Mutations at the interface between an antibody Fv and a phosphopantetheine-binding protein

The binder covers a largely helical surface of a phosphopantetheine-binding protein from Sphaerisporangium, where exposed methionine, leucine and valine side chains lie beside arginines and aspartates. No experiment underlies this account: the structures and the effects on binding are all computational predictions.

The target, possibly a single domain of the protein, has the sequence: MEKRVGEIWKDVLGVSPGETNATFSELGGRGMSALRIVARIQDELGVRVEVGDLFEHQRLDSFVRHVMTRARSVPPADERAE

The starting Fv has the sequence: VH: EVQLQESGPSLVKPSQTLSLTCSVTGDSLTRGVWSWIRKFPGNKLEYMGYIDLNGDTFYHPSLKSRISITRDTSKNQYYLQLNSVTTEDTATYYCARGVYIYWGQGTSVTVSS VL: DIVLTQSPATLSVTPGDSVSLSCRASQSVSINLHWYQQKSHESPRLLIKYATMLESGIPSRFSGSGSGTDFTLSINSVETEDFGMYFCQQLKTDPLTFGGGTKLEIK

In silico complex, binder last:
């Protein structure tokens, strides 16, 4: 799960090798990219996270920890952007 | 269930501004990405642009000089304005929601003298 | 812009046939490709997400494959309700773009 969240983040934001420590905002993250990340996490992993979580957890490692916490504490509900 | 419904004129004269409204039920505009897409005669689809949950917009570069997408969150409506239309803007216009796209019914707009 | 080229432009088949529709991207979109169906006088309907993921409520005779630049939508044993237009769409890079479509029609 942690590995897959990282892959989704990198795919959506277009992370280059030299950008492994860049924040969501430094990578050009906006509402569309946040929605793409959370929708894909919900579809692939069944974990509900909120778009605002990308703006509060700007670093990949912090965001991954947040997703893991949400996976343990909230029953799945379909609240995708679509 | 999310539903989107386009409304506006079906006939617009060249050089005028095309104005369309998307009325949304079943979800708030402050959640998601809200798009305008059009289908030309001959079945070609063009993604015109979107407004996101924060009110930030993106416009197709070929339209950037004459397109505006705005919203009224209190009415749960978002809008398309396309300035200086020509006959090449004749199309069916769709409002659409999300990253995997949920579509409205579409509204046919003809640009003709 | 990423250009999506769909082939064939038209595919004529008899109900019960199995078919494959192609979508080729001008540059890699990874798995960020979706498939839509549009029947006459209807809005497009999402079939496949992220190249391979079947959307809820879509019949299992639909499947998707591919990544990078070459993608395929497969319909196993075409039914009469399957005739119409099929579009691919990429969500990797703005502006979002669609393929030119494949018309699936009865032979």
């Amino acid at each position: 799960m942690e590995k897959r969240v990282g892959e989704i983040w990198k795919d959506v934001l277009g992370v280059s090798p030299g950008e492994t420590n860049a924040t969501f905002s430094e990578l050009g993250g906006r509402g569309m990219s946040a929605l793409r990340i959370v929708a894909r996490i919900q579809d692939e992993l069944g974990v509900r996270v909120e778009v605002g979580d990308l703006f509060e957890h700007q670093r990949l490692d912090s965001f991954v920890r947040h997703v893991m916490t949400r996976a343990r504490s909230v029953p799945p509900a379909d609240e995708r952007a679509e | 269930e999310v539903q989107l419904q386009e409304s506006g004129p079906s006939l617009v004269k060249p050089s005028q501004t095309l104005s369309l409204t998307c009325s949304v039920t079943g979800d708030s505009l402050t959640r998601g990405v809200w798009s305008w897409i059009r289908k030309f005669p001959g079945n070609k689809l063009e993604y015109m642009g979107y407004i996101d949950l924060n009110g930030d917009t993106f416009y197709h570069p070929s339209l950037k000089s004459r397109i505006s997408i705005t919203r009224d969150t209190s009415k749960n409506q978002y809008y398309l304005q396309l300035n200086s239309v020509t006959t090449e803007d004749t199309a069916t216009y769709y409002c659409a929601r999300g990253v995997y796209i949920y579509w409205g019914q579409g509204t046919s707009v003809t640009v003709s003298s | 812009d990423i250009v999506l080229t769909q082939s064939p432009a038209t595919l004529s088949v008899t109900p019960g046939d199995s078919v494959s529709l192609s979508c080729r991207a001008s540059q890699s979109v990874s798995i960020n490709l979706h498939w839509y169906q549009q029947k006459s006088h209807e809005s497009p309907r999402l079939l496949i997400k992220y190249a391979t993921m079947l959307e809820s409520g879509i019949p299992s005779r639909f499947s998707g494959s591919g990544s990078g630049t070459d993608f395929t939508l497969s319909i196993n044993s075409v039914e009469t309700e399957d005739f119409g237009m099929y579009f691919c769409q990429q969500l990797k890079t703005d502006p979002l773009t669609f393929g030119g479509g494949t018309k699936l029609e009865i032979k």

Binder residues carry the prefix H: or L: for the heavy or light chain, and target residues carry none. Numbering runs sequentially along each chain. Initially the heavy chain covers G31, M32, L35 and V51, the light chain meets D11 and R40, and both reach R36 and D43. Each design is made from, and compared with, the best one so far, called the template.

The first design carries L:K49Y, and the predicted result is a large loss of binding relative to the template. The framework lysine forms a salt bridge with D43, whereas the tyrosine variant cannot be placed reliably on the target. A bulky, neutral ring offers the aspartate no countercharge, which probably accounts for the loss.

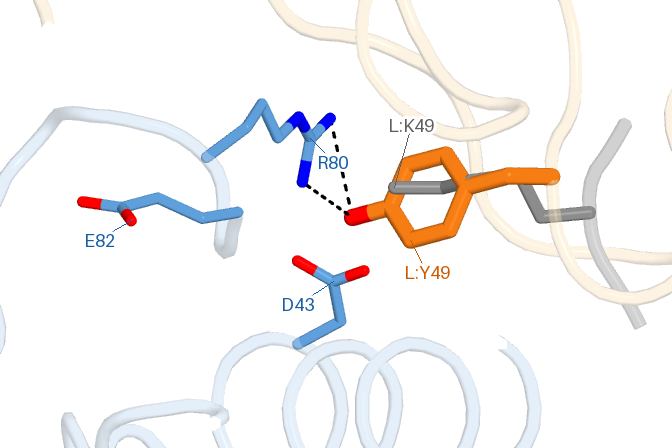
L:K49Y near D43, R80 and E82, with the old side chain in gray, the new one in orange and target residues in blue. The close-ups each come from a single predicted structure, whose polar contacts are dashed; only those that persist from model to model count as bonds in the text.

In modelled binding, the H:Y100N design is essentially unchanged. The CDR-H3 tyrosine lies against A39 and D43 and hydrogen-bonds to the latter, while the shorter asparagine makes no lasting contact. Elsewhere, H:L53 leaves G31 and L:L91 loses its packing against R36, but L:D94 gains a salt bridge with R36 that may offset these losses. The template stays as it is.

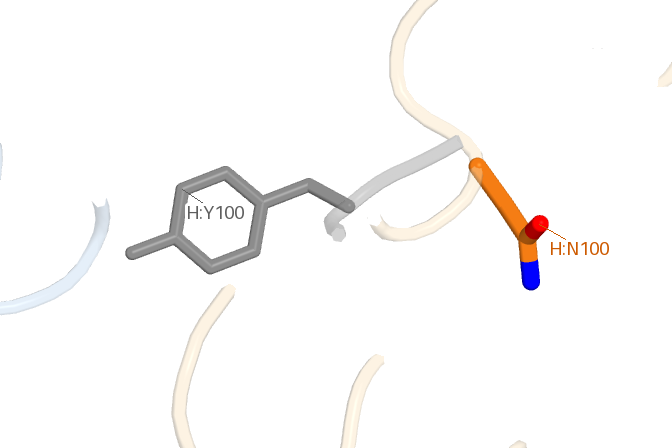
H:Y100N, with the old binder laid onto the new pose and no target residue close enough to draw.

The mutation L:L91D registers as a predicted gain in affinity. In CDR-L3, the leucine rests against R36 and hydrogen-bonds to it through the backbone; aspartate keeps that bond and adds a salt bridge. The pose shifts, so that L:D94 also pairs with R36 and L:Y50 reaches D43. Contacts of H:Y100 with A39 and L:I31 with R40 disappear, as does a hydrogen bond from L:N32 to D11. Surrounding the arginine with carboxylates appears to outweigh these losses, and this design becomes the template.

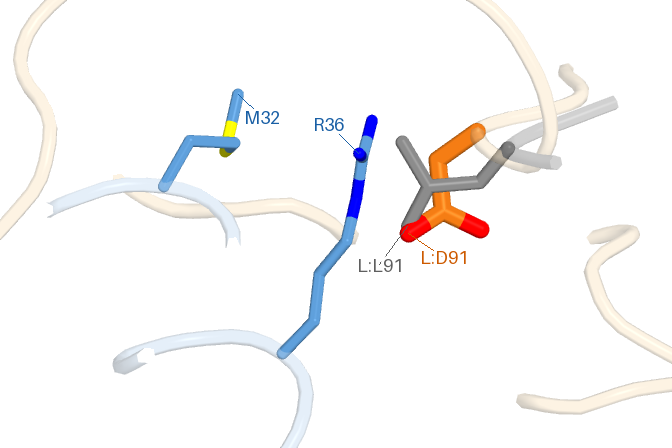
L:L91D beside M32 and R36.

With H:G32R, predicted binding falls steeply. This CDR-H1 glycine has no stable contact with the target, and the arginine variant finds no dependable binding position. The contacts do not explain the result, although the loop may need glycine's small size or backbone freedom.

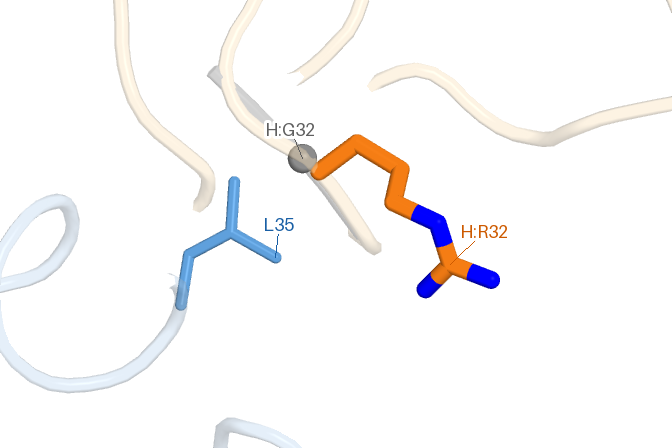
H:G32R near L35.

Against the target, the H:Y100L design is predicted to perform far worse than the template. Leucine preserves neither the tyrosine's hydrogen bond to D43 nor its packing there. Asparagine also loses these contacts, with little effect, so they cannot be the whole explanation. The templates differ, however: the salt bridge from L:D94 to R36 that may compensate in the asparagine design is already present here.

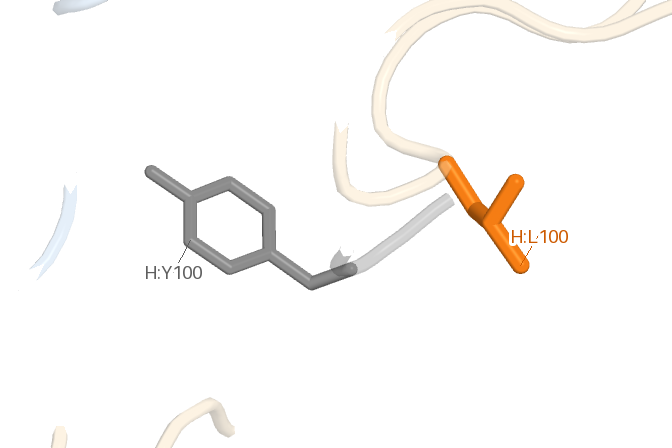
H:Y100L, with the old binder laid onto the new pose and no target residue within drawing distance.

After H:D52T, the binder is expected to hold the target much more loosely. The CDR-H2 aspartate sits against G31 and hydrogen-bonds to its backbone, while the threonine variant has no well-defined pose. A carboxylate is a good acceptor for an exposed backbone amide, and the shorter, branched threonine probably cannot reproduce that geometry.

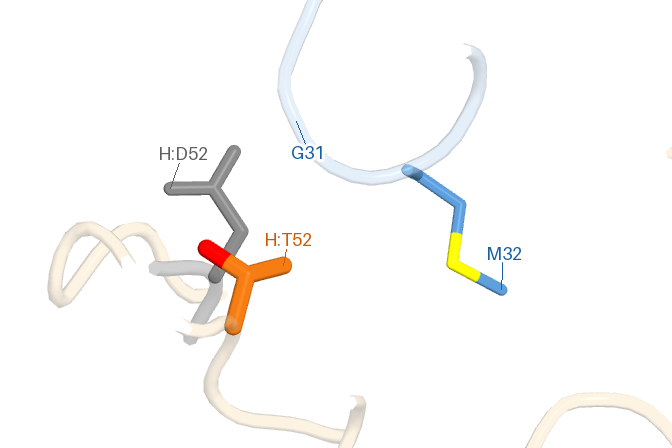
H:D52T beside G31 and M32.

For H:N54D, the computed result is a large loss relative to the template. The asparagine, also in CDR-H2, only grazes F55, and with aspartate the placement of the binder becomes uncertain. So slight a contact explains little, though a charge may be poorly tolerated next to the aromatic ring or the nearby H:D52.

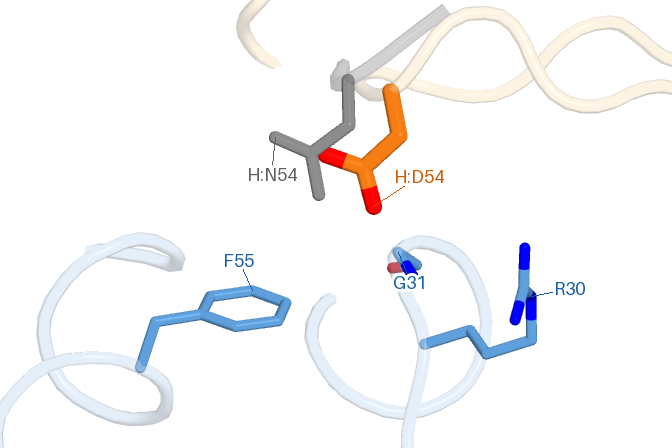
H:N54D near R30, G31 and F55.

Predicted binding of the H:Y50H design is improved. Tyrosine and histidine both lie against M32 from this CDR-H2 position, and the change in contacts is elsewhere, in a new backbone hydrogen bond between H:T57 and R30. The smaller ring may let the loop settle more comfortably while still covering the methionine. The template now carries L:L91D + H:Y50H.

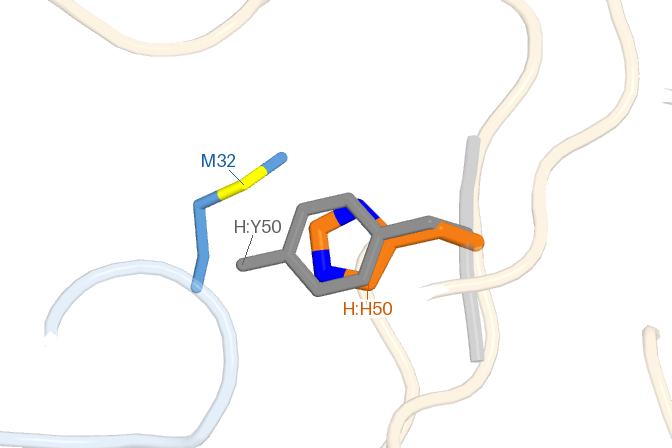
H:Y50H beside M32, with the old binder laid onto the new pose.

The mutation H:L53P brings a large predicted drop in affinity. In the template this CDR-H2 leucine rests on V51 and F55, and proline touches the same pair. H:N54 gains contact with F55, while the bond between H:T57 and R30 is lost. With so much retained, a plausible cause is that proline constrains the loop backbone and fills the hydrophobic patch less well.

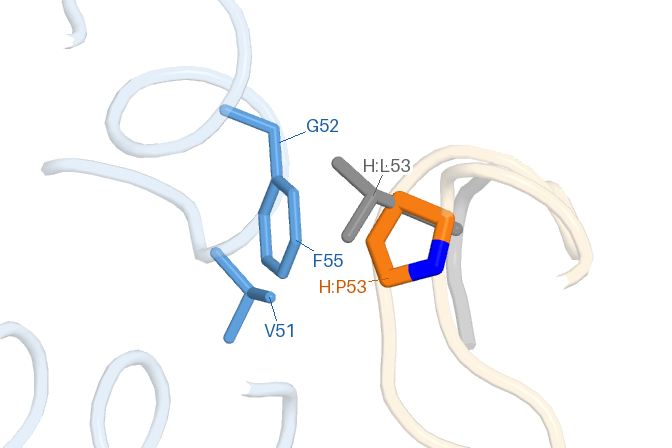
H:L53P near V51, G52 and F55, with the old binder laid onto the new pose.

With H:Y102F, modelled binding stays about where it is. This CDR-H3 tyrosine only brushes E82, and phenylalanine makes no persistent contact, so the hydroxyl seems dispensable. The bond between H:T57 and R30 also disappears without evident cost, which cautions against using it alone to explain other outcomes. The tyrosine is retained.

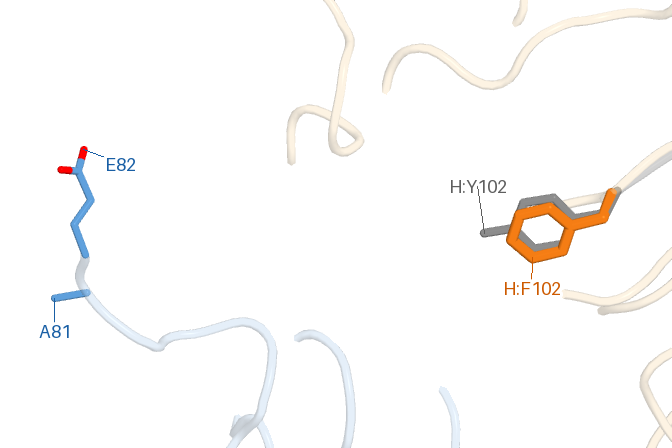
H:Y102F near A81 and E82.

The H:L53F design is predicted to perform worse than the template. Phenylalanine keeps leucine's contacts with V51 and F55 and extends to G31 and A34. H:V99 also reaches M32, while H:T57 loses its bond to R30. Wider contact evidently need not mean a better fit: together with the proline result, this suggests that the patch suits the size and flexibility of leucine.

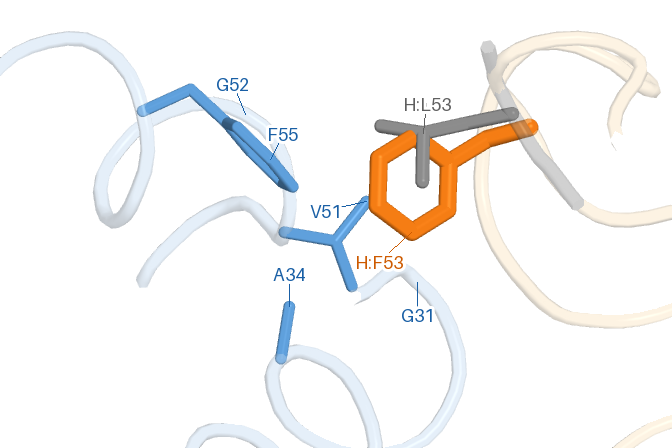
H:L53F among G31, A34, V51, G52 and F55.

After H:V33Y, the binder's predicted hold on the target is far weaker. The CDR-H1 valine nestles against M32 and L35, whereas the tyrosine variant yields no trustworthy arrangement of the complex. The space between these side chains is probably too small for an aromatic ring.

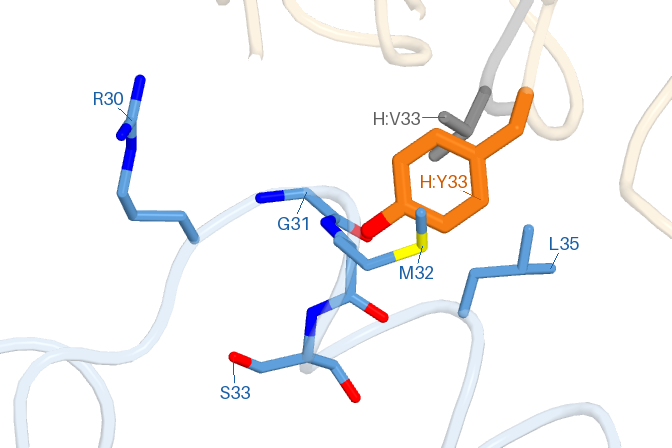
H:V33Y near R30, G31, M32, S33 and L35, with the variant laid onto the earlier design's pose.

For L:D94S, the predicted result is a large loss of binding. The CDR-L3 aspartate forms a salt bridge with R36, and the serine variant settles into no reliable pose. Serine is polar but short and uncharged, so the outcome suggests that R36 needs this carboxylate even with L:D91 present.

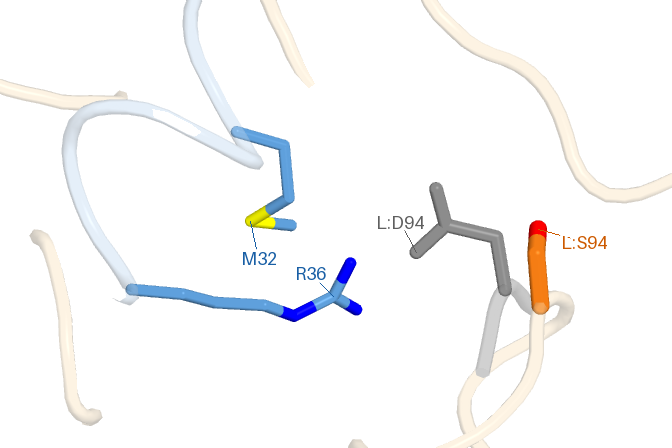
L:D94S near M32 and R36, with the variant laid onto the earlier design's pose.

Modelled binding of the L:D94M design is impaired. Methionine exchanges the salt bridge with R36 for packing against M32. L:D91 loses its own salt bridge with R36 as well, and H:T57 its bond to R30. The hydrophobic contact may explain why the penalty is milder than with serine, but both variants point to the value of a negative charge here.

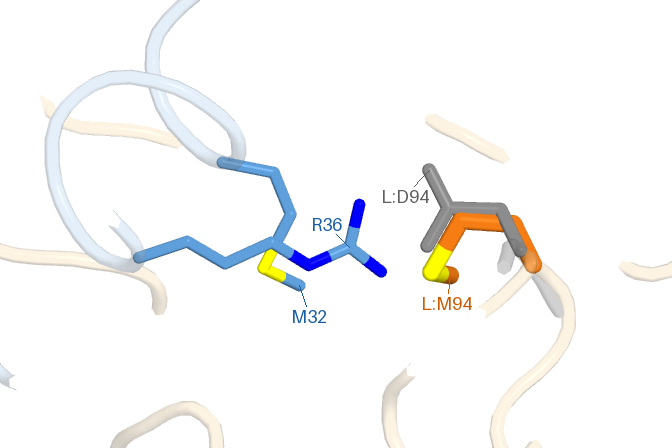
L:D94M beside M32 and R36.

The mutation H:G98D registers as a large predicted loss of affinity. The CDR-H3 glycine makes only marginal contact with L35; aspartate presses against it, and H:Y100 no longer packs against D43. A carboxylate facing a leucine is likely to shed water without gaining a polar partner, and it may also disturb the loop.

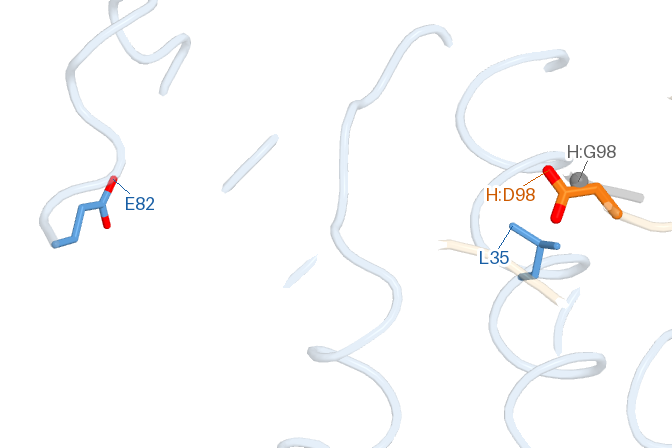
H:G98D near L35 and E82.

With H:V99P, computed binding goes down sharply. Valine and proline both contact L35 and R36 from CDR-H3, and H:Y100 regains A39. However, the backbone hydrogen bonds linking L:D91 to R36 and H:T57 to R30 are lost. Proline may reshape the loop enough to unsettle the neighboring light-chain hold on R36.

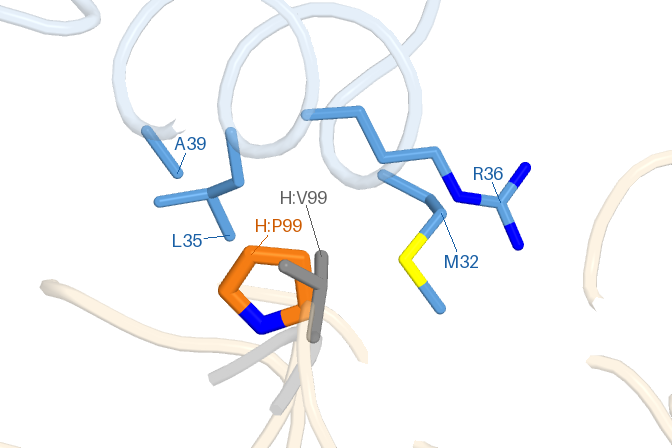
H:V99P among M32, L35, R36 and A39.

The H:V33A design is predicted to bind less well than the template. Alanine keeps valine's contact with M32 but no longer reaches L35. H:L53 trades F55 for G31 and L35, and H:D52 gains a hydrogen bond to the M32 backbone, while H:T57 loses its bond to R30 and L:K49 its packing against D43. The rearrangement seems not to make up for the missing methyl groups. Since tyrosine fares worse still, the site appears to call for intermediate size.

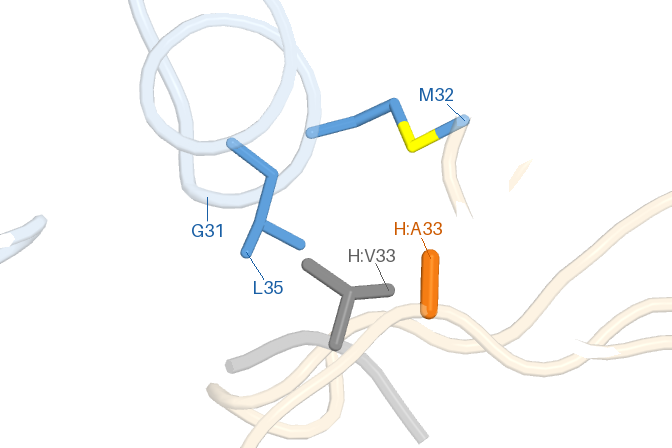
H:V33A beside G31, M32 and L35.

The best design overall is L:L91D + H:Y50H. It is predicted to bind far better than the starting Fv, although its modelled interface is only moderately certain.

Its sequence is: VH: EVQLQESGPSLVKPSQTLSLTCSVTGDSLTRGVWSWIRKFPGNKLEYMGHIDLNGDTFYHPSLKSRISITRDTSKNQYYLQLNSVTTEDTATYYCARGVYIYWGQGTSVTVSS VL: DIVLTQSPATLSVTPGDSVSLSCRASQSVSINLHWYQQKSHESPRLLIKYATMLESGIPSRFSGSGSGTDFTLSINSVETEDFGMYFCQQDKTDPLTFGGGTKLEIK

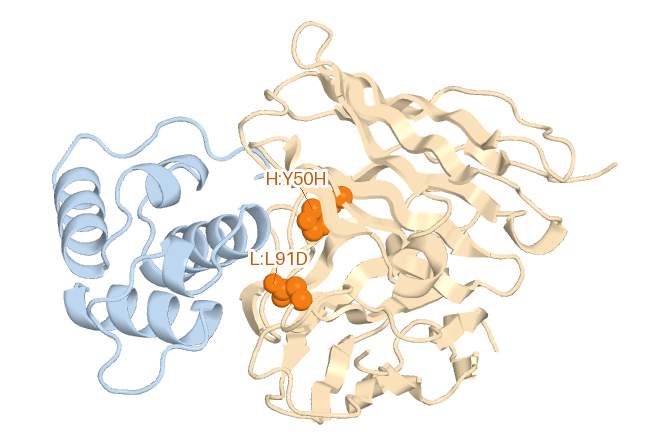
The final complex, with the target in pale blue, the binder in pale orange and the side chains that differ from the start as orange spheres.

The predictions favor a binder that answers the target's charges and fits closely over its hydrophobic patch. R36 is best met by aspartates at both L:91 and L:94, and D43 by lysine at L:49, supported in the final design by tyrosine at H:100. The G31 backbone suits aspartate at H:52. Around M32 and L35, the preferred side chains are modest in size: histidine at H:50 and valine at H:33 and H:99, with leucine at H:53 covering V51 and F55. Salt bridges from L:K92 to D11 and H:R31 to E50 are also modelled, but their worth is untested.

The same predictions weigh against removing the charged partners of R36 and D43, placing large aromatic rings at H:33 or H:53, shrinking H:33 to alanine, and putting proline at H:53 or H:99. They also disfavor new charges at H:32, H:54 and H:98, where the original residues make little or no contact with the target and yet seem to matter to the fit.